# Exploring side-chain replacements in a minibinder for a DUF3775 protein

The target is a DUF3775 domain-containing protein from Breoghania sp.: MPRLRRLSISRSKLGLVIDMARSGTSAPGRVIETSRVMDAANDVLTLHLEEMNKLAQCDLLALAWLGREGAPAMELEDFRLDARRAWTRATASYLASMSELGDFLENAISTLEKAPPPHTPPPQGEEAR

The starting design is a 63-residue minibinder: SRRRRRRKIKSARREVKKMKRELRQKRKALAASNPEAAEELLALEEILESLIDVLDEMLEANA

Predicted structure:
């Protein structure tokens, strides 16, 4: 199953967003080249996020907020509802501007992977699909 | 809007590829005299390569 908690963004795409968000870490003594690369990474991240449909952007926003707050996995649906209410055409830019986006997303994923899945009928062995 | 978006992705790809080429040239010029700087440039080139891969995937998705 390629999607964590039935989110509208795959686990692999989350990893990609995290990697891009973290790519701007400065190295001492290489300010000019590092800054150019960090700016390029931010530009590509913004383009990638803008390509996502609204539901994917909303779920990414919900994960970022859950990770920022250190909130428990059971609050995920509340954050998803809040994100859908908050979404605008500027949501992708807002996410890209969060300097800690990668850390927030990684924290959220860790929280969700440690918690038991939400109560749902088992998908295997049940004929009601 | 899809055509404008595809143009933005292509433009970003051109800029990232140009930047990677410039860093590669600088890294090779520094390899003997400043190997620590050359290693830092290599790490930056690897980041740029991953960005190119993402841009290529976006272009394929918008083909």
């Amino acid at each position: 199953m390629p999607r964590l908690r039935r989110l509208s963004i795959s686990r692999s795409k989350l990893g990609l967003v995290i990697d891009m968000a973290r790519s701007g870490t400065s190295a001492p003594g290489r300010v000019i080249e590092t800054s150019r690369v960090m700016d390029a990474a931010n530009d590509v991240l913004t383009l990638h996020l803008e390509e996502m449909n609204k539901l994917a952007q909303c779920d990414l926003l919900a994960l970022a907020w859950l990770g920022r707050e250190g909130a428990p996995a059971m609050e995920l649906e509340d954050f998803r509802l809040d994100a859908r209410r908050a979404w605008t055409r500027a949501t992708a830019s807002y996410l890209a501007s969060m300097s800690e986006l990668g850390d927030f997303l990684e924290n959220a994923i860790s929280t969700l992977e440690k918690a038991p899945p939400p109560h749902t009928p088992p998908p295997q062995g049940e004929e009601a699909r | 809007s899809r055509r404008r978006r595809r143009r933005k992705i292509k433009s970003a790809r051109r800029e990232v590829k140009k930047m990677k080429r410039e860093l590669r040239q600088k890294r090779k010029a520094l390899a003997a005299s400043n190997p620590e700087a050359a290693e830092e440039l290599l790490a930056l080139e690897e980041i740029l390569e991953s960005l190119i891969d993402v841009l290529d995937e976006m272009l394929e998705a918008n083909a």

All structures and binding outcomes here come from computation, not measurement.

The binder lays two helices against a mostly helical site. Target Met20, Val37, Ala40, Ala41 and Val44 form a hydrophobic middle, with Arg30, Glu33 and Arg36 toward one end and Glu50 and Glu51 at the other. Each mutant is built from and compared with the reference, the best design so far, which is initially the starting design.

## Arg5Leu and Lys26Phe

On the binder's first helix, Arg5 forms a salt bridge with target Glu50 and a hydrogen bond to the target's Leu47 backbone. Binder Lys26 pairs with target Glu33. With Arg5Leu and Lys26Phe, predicted affinity falls sharply, and the reference stays. No reliable binding pose emerges; losing two charge pairs at once is a plausible cause.

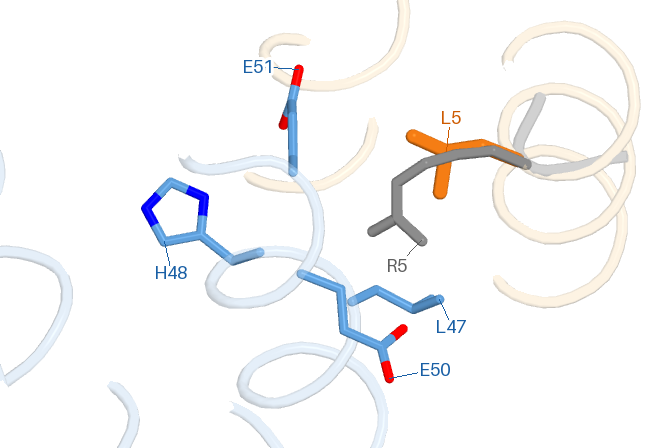
Arg5Leu overlaid on the reference pose, with the old side chain gray, the new one orange, and target Leu47, His48, Glu50 and Glu51 blue. Dashes in these pictures mark polar contacts in a single prediction; only those that persist from model to model count as bonds in the text.

## Met19Glu and Met58Tyr

Binder Met19 rests on target Arg36, Val37 and Ala40, while Met58, on the binder's second helix, meets target Leu47, His48 and Glu51. With Met19Glu and Met58Tyr, the modelled complex seems far more loosely bound. The binder cannot be placed with confidence. A carboxylate may be costly against nonpolar surface, or the tyrosine ring may fit poorly.

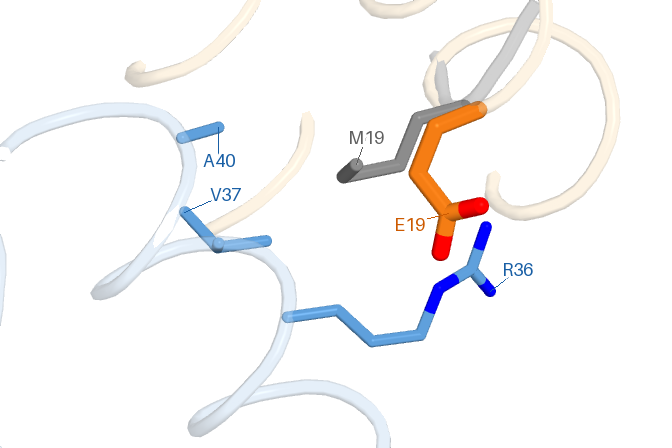
Met19Glu overlaid on the reference pose, near target Arg36, Val37 and Ala40.

## Arg5Leu and Leu44Ser

Arg5Leu removes the partner of target Glu50, and Leu44Ser shortens a side chain lying against target Glu33, Thr34 and Val37. This mutant's predicted affinity is lower than the reference's. Binder Leu5 meets target Leu47 and His48, but the serine only grazes target Val31. The pose shifts, and binder Glu22 loses its salt bridge to target Arg36. Serine may be too small to hold this end in place.

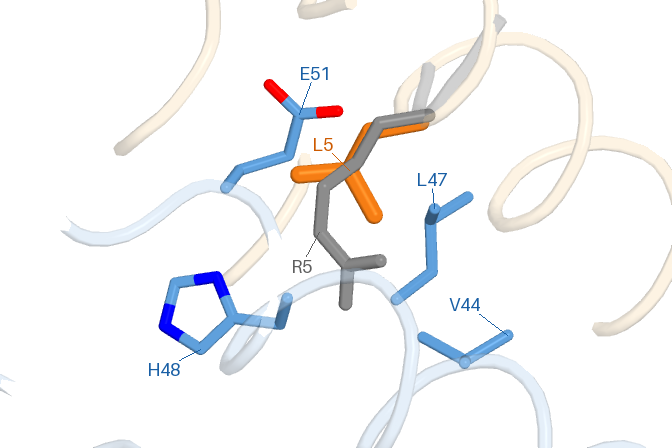
Arg5Leu near target Val44, Leu47, His48 and Glu51, with the old binder overlaid on the new pose.

## Val54Met and Met58Leu

Binder Val54 touches target Leu16, Met20 and Val44, one turn from binder Met58 on target Leu47, His48 and Glu51. The binder with Val54Met and Met58Leu is predicted to be comparable to the reference, so neither replacement is kept. Leucine retains the same partners, while the new methionine loses target Leu16. Both preserve hydrophobic character, which probably explains the tolerance.

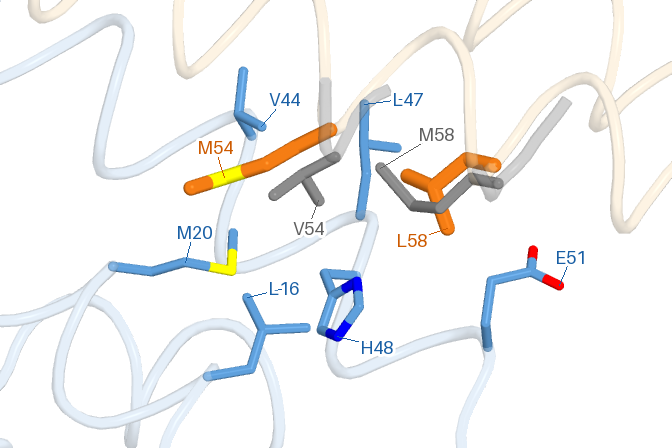
Val54Met and Met58Leu beside target Leu16, Met20, Val44, Leu47, His48 and Glu51.

## Arg5Asn and Leu51Phe

Arg5Asn removes the charge facing target Glu50, and Leu51Phe enlarges a residue seated on target Ala40, Ala41 and Val44. Predicted affinity is flat. Asparagine just brushes target Glu51, and phenylalanine keeps leucine's partners. Binder Ile47 and Val54 lose target Ser23 and Val44, respectively, so the ring may fit at its neighbours' expense.

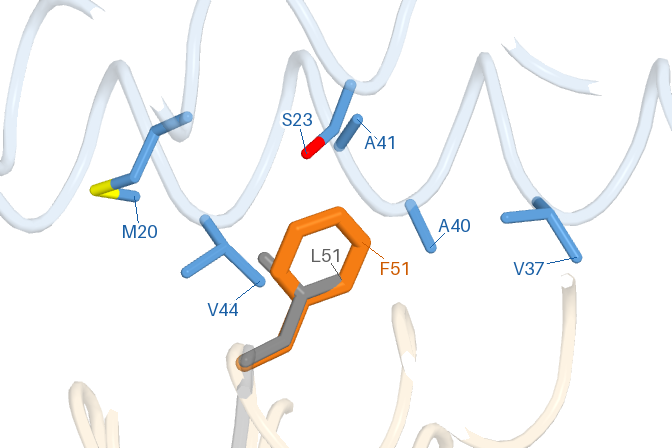
Leu51Phe among target Met20, Ser23, Val37, Ala40, Ala41 and Val44.

## Arg21Lys and Ile47Ala

Binder Arg21 has no lasting contact with the target, whereas binder Ile47 leans on target Ser23 and Val37. With Arg21Lys and Ile47Ala, the modelled complex seems just as tightly bound. Lysine stays off the interface and alanine hardly reaches target Val37, suggesting that the isoleucine's bulk is dispensable in this design.

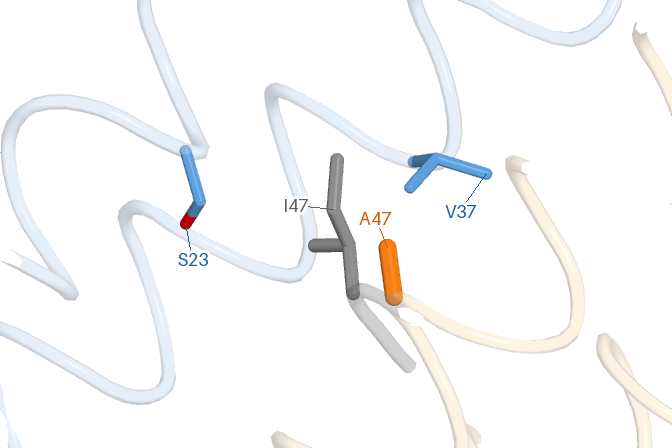
Ile47Ala beside target Ser23 and Val37.

## Arg5Met and Val54Ile

Arg5Met replaces the residue bonded to target Glu50 and the Leu47 backbone, and Val54Ile enlarges the one on target Leu16, Met20 and Val44. Computed affinity appears the same as the reference's. Methionine lies along target Leu47, Glu50 and Glu51 without polar bonds, and isoleucine retains only target Met20. The arginine's salt bridge therefore seems optional.

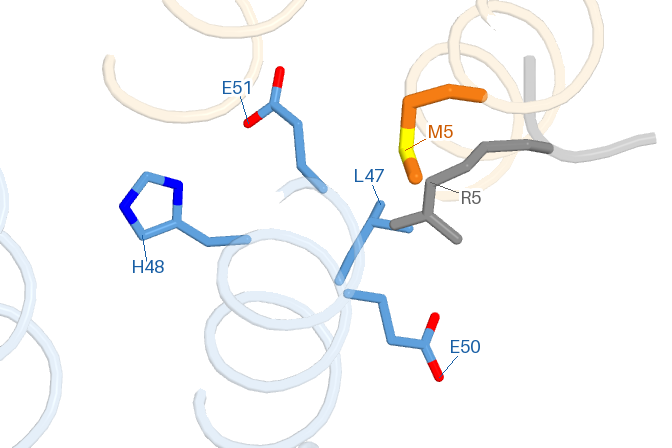
Arg5Met near target Leu47, His48, Glu50 and Glu51.

## Lys26His and Leu55Trp

Binder Lys26 pairs with target Glu33, and binder Leu55 sits on target Val44. Lys26His with Leu55Trp gives a much weaker predicted binder than the reference. There is no dependable pose to inspect. Tryptophan may crowd the interface, and the shorter, mostly neutral histidine may be a poor substitute in the salt bridge.

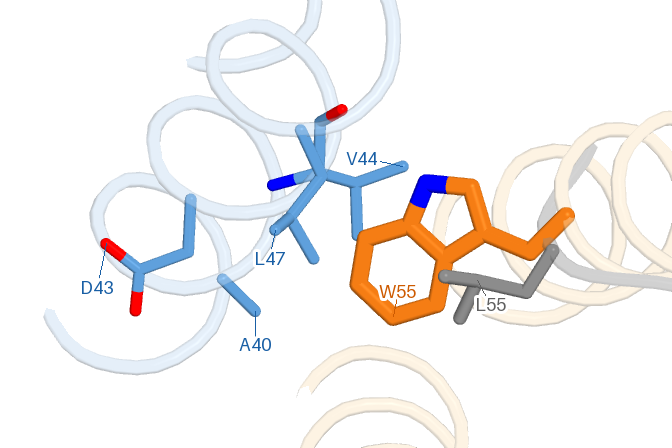
Leu55Trp overlaid on the reference pose, near target Ala40, Asp43, Val44 and Leu47.

## Leu44His and Val54Ala

Leu44His puts a polar ring where leucine meets target Glu33, Thr34 and Val37, while Val54Ala trims the contact with target Leu16, Met20 and Val44. Predicted affinity holds level, and the reference stays. Histidine hydrogen-bonds to target Thr34 and touches Ala27 and Val37; alanine keeps only target Met20. A gain at one position may offset a loss at the other.

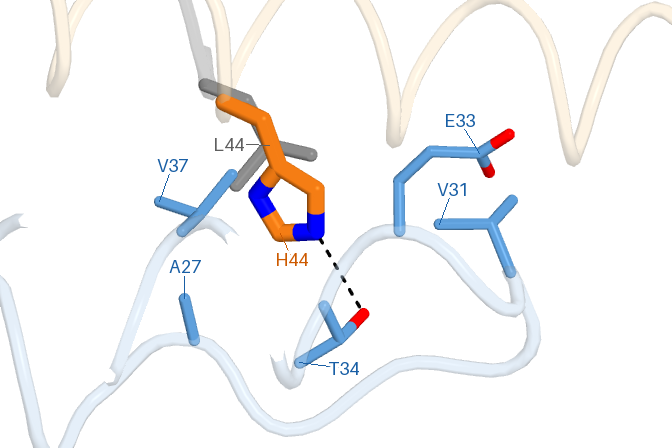
Leu44His among target Ala27, Val31, Glu33, Thr34 and Val37.

## Leu44His and Met58Leu

Binder Leu44, on target Glu33, Thr34 and Val37, now changes alongside binder Met58, on target Leu47, His48 and Glu51. With Leu44His and Met58Leu, the modelled complex seems more tightly bound, and this mutant becomes the reference.

Histidine again bonds to target Thr34 while covering Val37. The new leucine keeps methionine's partners, and binder Leu51 gains target Met20. Adding a hydrogen bond while preserving hydrophobic packing may explain the gain, though neither replacement is tested alone.

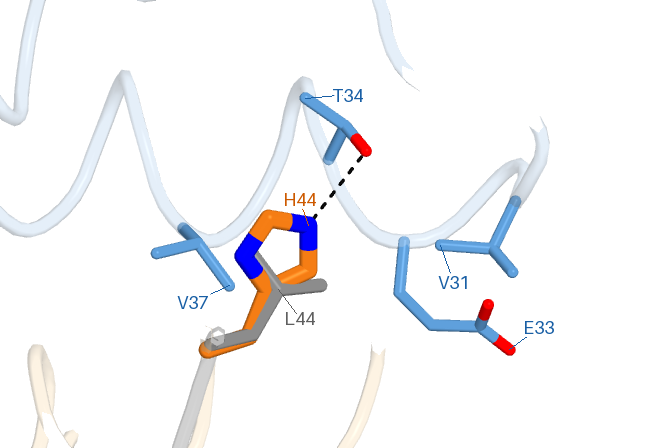
Leu44His beside target Val31, Glu33, Thr34 and Val37.

## Ala12Gln and Met19Leu

Binder Ala12 only skims target Leu47, and binder Met19 covers target Arg36, Val37 and Ala40. With Ala12Gln and Met19Leu, expected affinity matches the new reference's. Glutamine reaches target Val44 and Leu47, but leucine gives up target Ala40, and binder Leu41 loses target Glu33. These changes may cancel out.

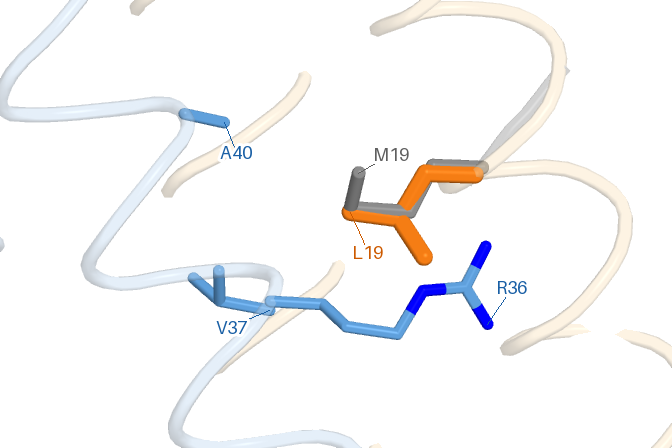
Met19Leu near target Arg36, Val37 and Ala40.

## Val16Gly and Ile47Val

Val16Gly removes a side chain in light contact with target Ala40 and Val44, and Ile47Val shortens one on target Ser23 and Val37. The resulting binder is predicted to be on a par with the reference. Glycine makes no stable contact, valine keeps target Val37, and binder Met19 loses target Ala40. The lost packing appears to matter little here.

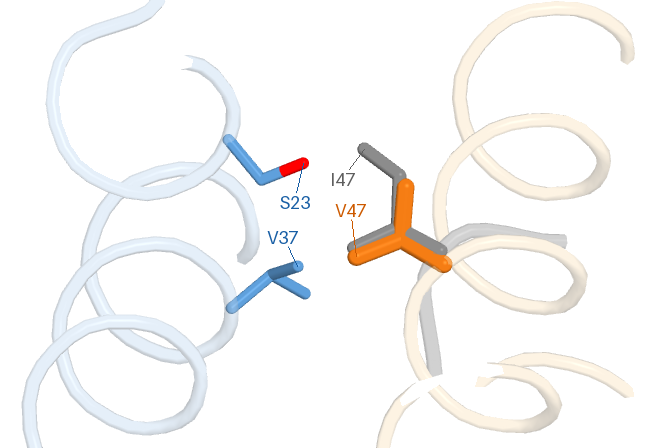
Ile47Val beside target Ser23 and Val37.

## Met19Leu and Asn34Asp

Met19Leu alters the residue on target Arg36, Val37 and Ala40, while Asn34Asp changes a binder loop residue with no persistent target contact. Predicted affinity rises, and both replacements join the reference. Leucine holds target Arg36 and Val37, and aspartate remains out of contact, so the contacts do not explain the improvement.

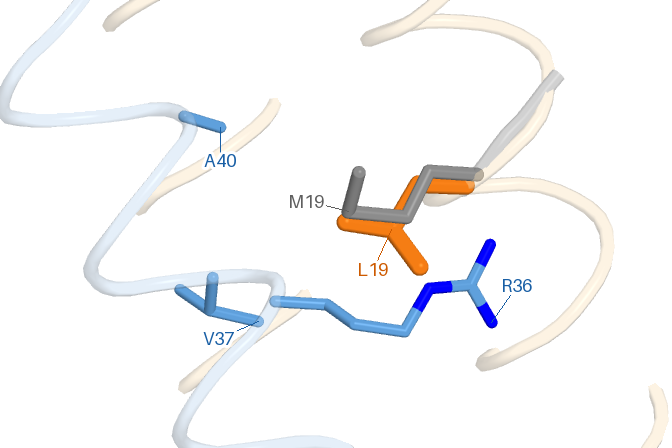
Met19Leu facing target Arg36, Val37 and Ala40.

## Glu40His and Leu51Met

In this reference, binder Glu40 lies along the target's Gly29–Val31 loop, hydrogen-bonding to its backbone at Arg30 and Val31. Binder Leu51 contacts target Met20, Ala40, Ala41 and Val44. With Glu40His and Leu51Met, the modelled complex seems much more loosely bound.

Histidine keeps only packing against target Val31, and methionine loses target Met20. Binder His44 and Ile47 also lose some packing. Histidine probably cannot reproduce a carboxylate's hold on backbone NH groups, though both replacements may contribute.

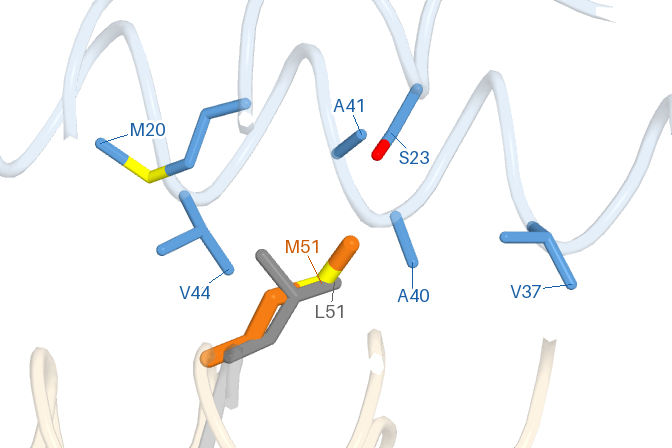
Leu51Met among target Met20, Ser23, Val37, Ala40, Ala41 and Val44.

## Glu40His and His44Tyr

Glu40His changes the residue bonded to the target loop, and His44Tyr the one bonded to target Thr34. This mutant's computed affinity is below the reference's. Tyrosine preserves the Thr34 bond and touches target Val31 and Val37. The new histidine meets target Pro28 and Val31 without backbone bonds, again suggesting that the hold on the loop matters.

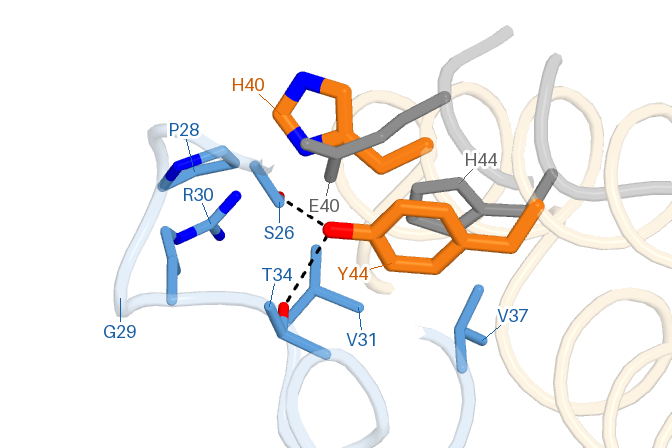
Glu40His and His44Tyr near target Pro28, Gly29, Arg30, Val31, Thr34 and Val37.

## Ile47Val and Leu51Met

Binder Ile47 contacts target Ser23 and Val37, and binder Leu51 spans target Met20, Ala40, Ala41 and Val44. Ile47Val with Leu51Met yields a weaker predicted binder than the reference. Valine merely brushes target Ser23, and methionine again misses target Met20. Since earlier designs tolerate smaller residues at binder position 47, Leu51Met is the likelier cause.

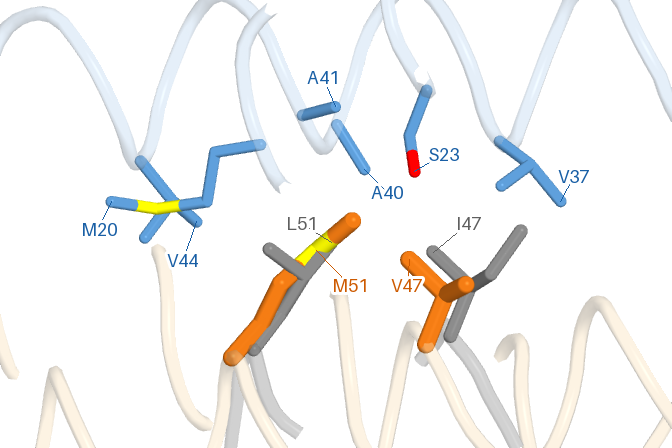
Ile47Val and Leu51Met beside target Met20, Ser23, Val37, Ala40, Ala41 and Val44.

## Ala37Ile and His44Glu

Ala37Ile enlarges a residue that grazes target Val31, and His44Glu replaces the ring on target Thr34 and Val37. Predicted affinity goes down. Isoleucine adds no firm contact. Glutamate hydrogen-bonds to target Thr34 but no longer packs against it, while binder Glu40 gains a salt bridge to target Arg30. The bond to Thr34 seems insufficient without the ring's fit.

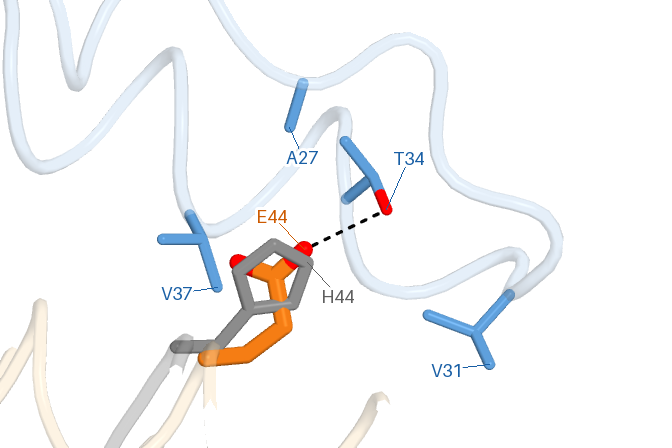
His44Glu near target Ala27, Val31, Thr34 and Val37.

## Val16Ile and His44Ile

Binder Val16 lightly touches target Ala40 and Val44, and binder His44 engages target Thr34 and Val37. With Val16Ile and His44Ile, the modelled complex seems less tightly bound. Binder Ile16 settles on target Ala40, and binder Ile44 on target Pro28 and Val37. Losing the Thr34 bond, along with packing by binder Lys26, Glu40 and Ile47, probably outweighs the new contacts.

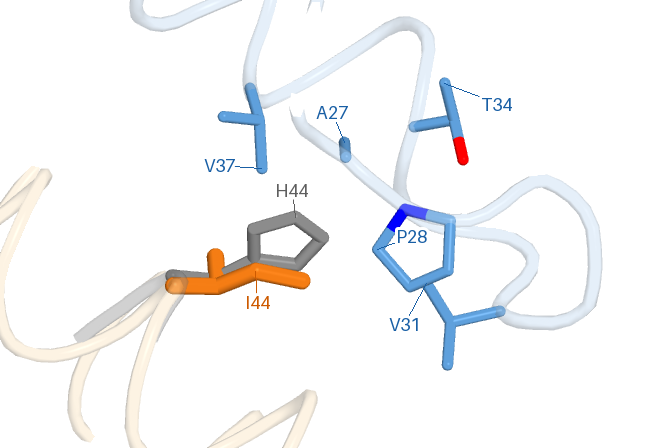
His44Ile among target Ala27, Pro28, Val31, Thr34 and Val37.

## Glu22Tyr and Glu36Gln

Binder Glu22 and Glu36 form salt bridges with target Arg36 and Arg30, respectively. With Glu22Tyr and Glu36Gln, predicted affinity is about the same as the reference's. Both bridges disappear, but tyrosine hydrogen-bonds to target Glu33 and glutamine still rests on target Arg30. The new bond may compensate, or these bridges may contribute little.

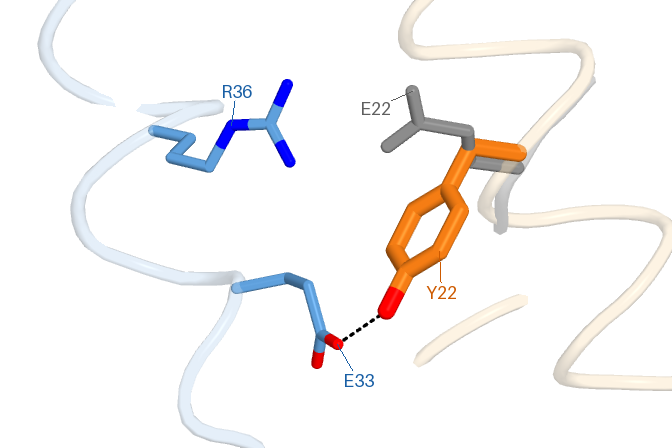
Glu22Tyr beside target Glu33 and Arg36.

## The resulting design and the target's preferences

The best design carries Met19Leu, Asn34Asp, Leu44His and Met58Leu, and is predicted to bind more tightly than the start: SRRRRRRKIKSARREVKKLKRELRQKRKALAASDPEAAEELLAHEEILESLIDVLDELLEANA

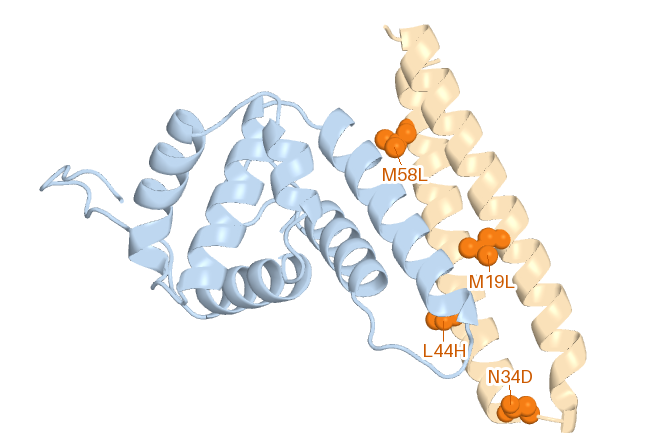
The final complex, with the target pale blue, the binder pale orange, and side chains that differ from the start as orange spheres.

The predictions favor medium-sized hydrophobic side chains along the target surface from Val37 to Leu47, supplied by binder Leu19, Leu48, Leu51, Leu55 and Leu58. At binder position 51, leucine also reaches target Met20; phenylalanine is tolerated, while both methionine mutants fare worse.

Near the target loop, they favor specific polar groups: binder Glu40 to bond with the backbone of target Arg30 and Val31, and binder His44 to combine a hydrogen bond to target Thr34 with close packing. Keeping binder Lys26 opposite target Glu33 also looks prudent. Binder positions 22, 36, 47 and 54 appear more forgiving, as does position 5 with methionine or asparagine.

The predictions disfavor binders carrying leucine at 5, glutamate at 19, phenylalanine or histidine at 26, histidine at 40, or large aromatics at 55 or 58. The same holds for serine, tyrosine, glutamate or isoleucine at 44. Because every replacement comes with a partner, each of these single-position preferences remains an inference.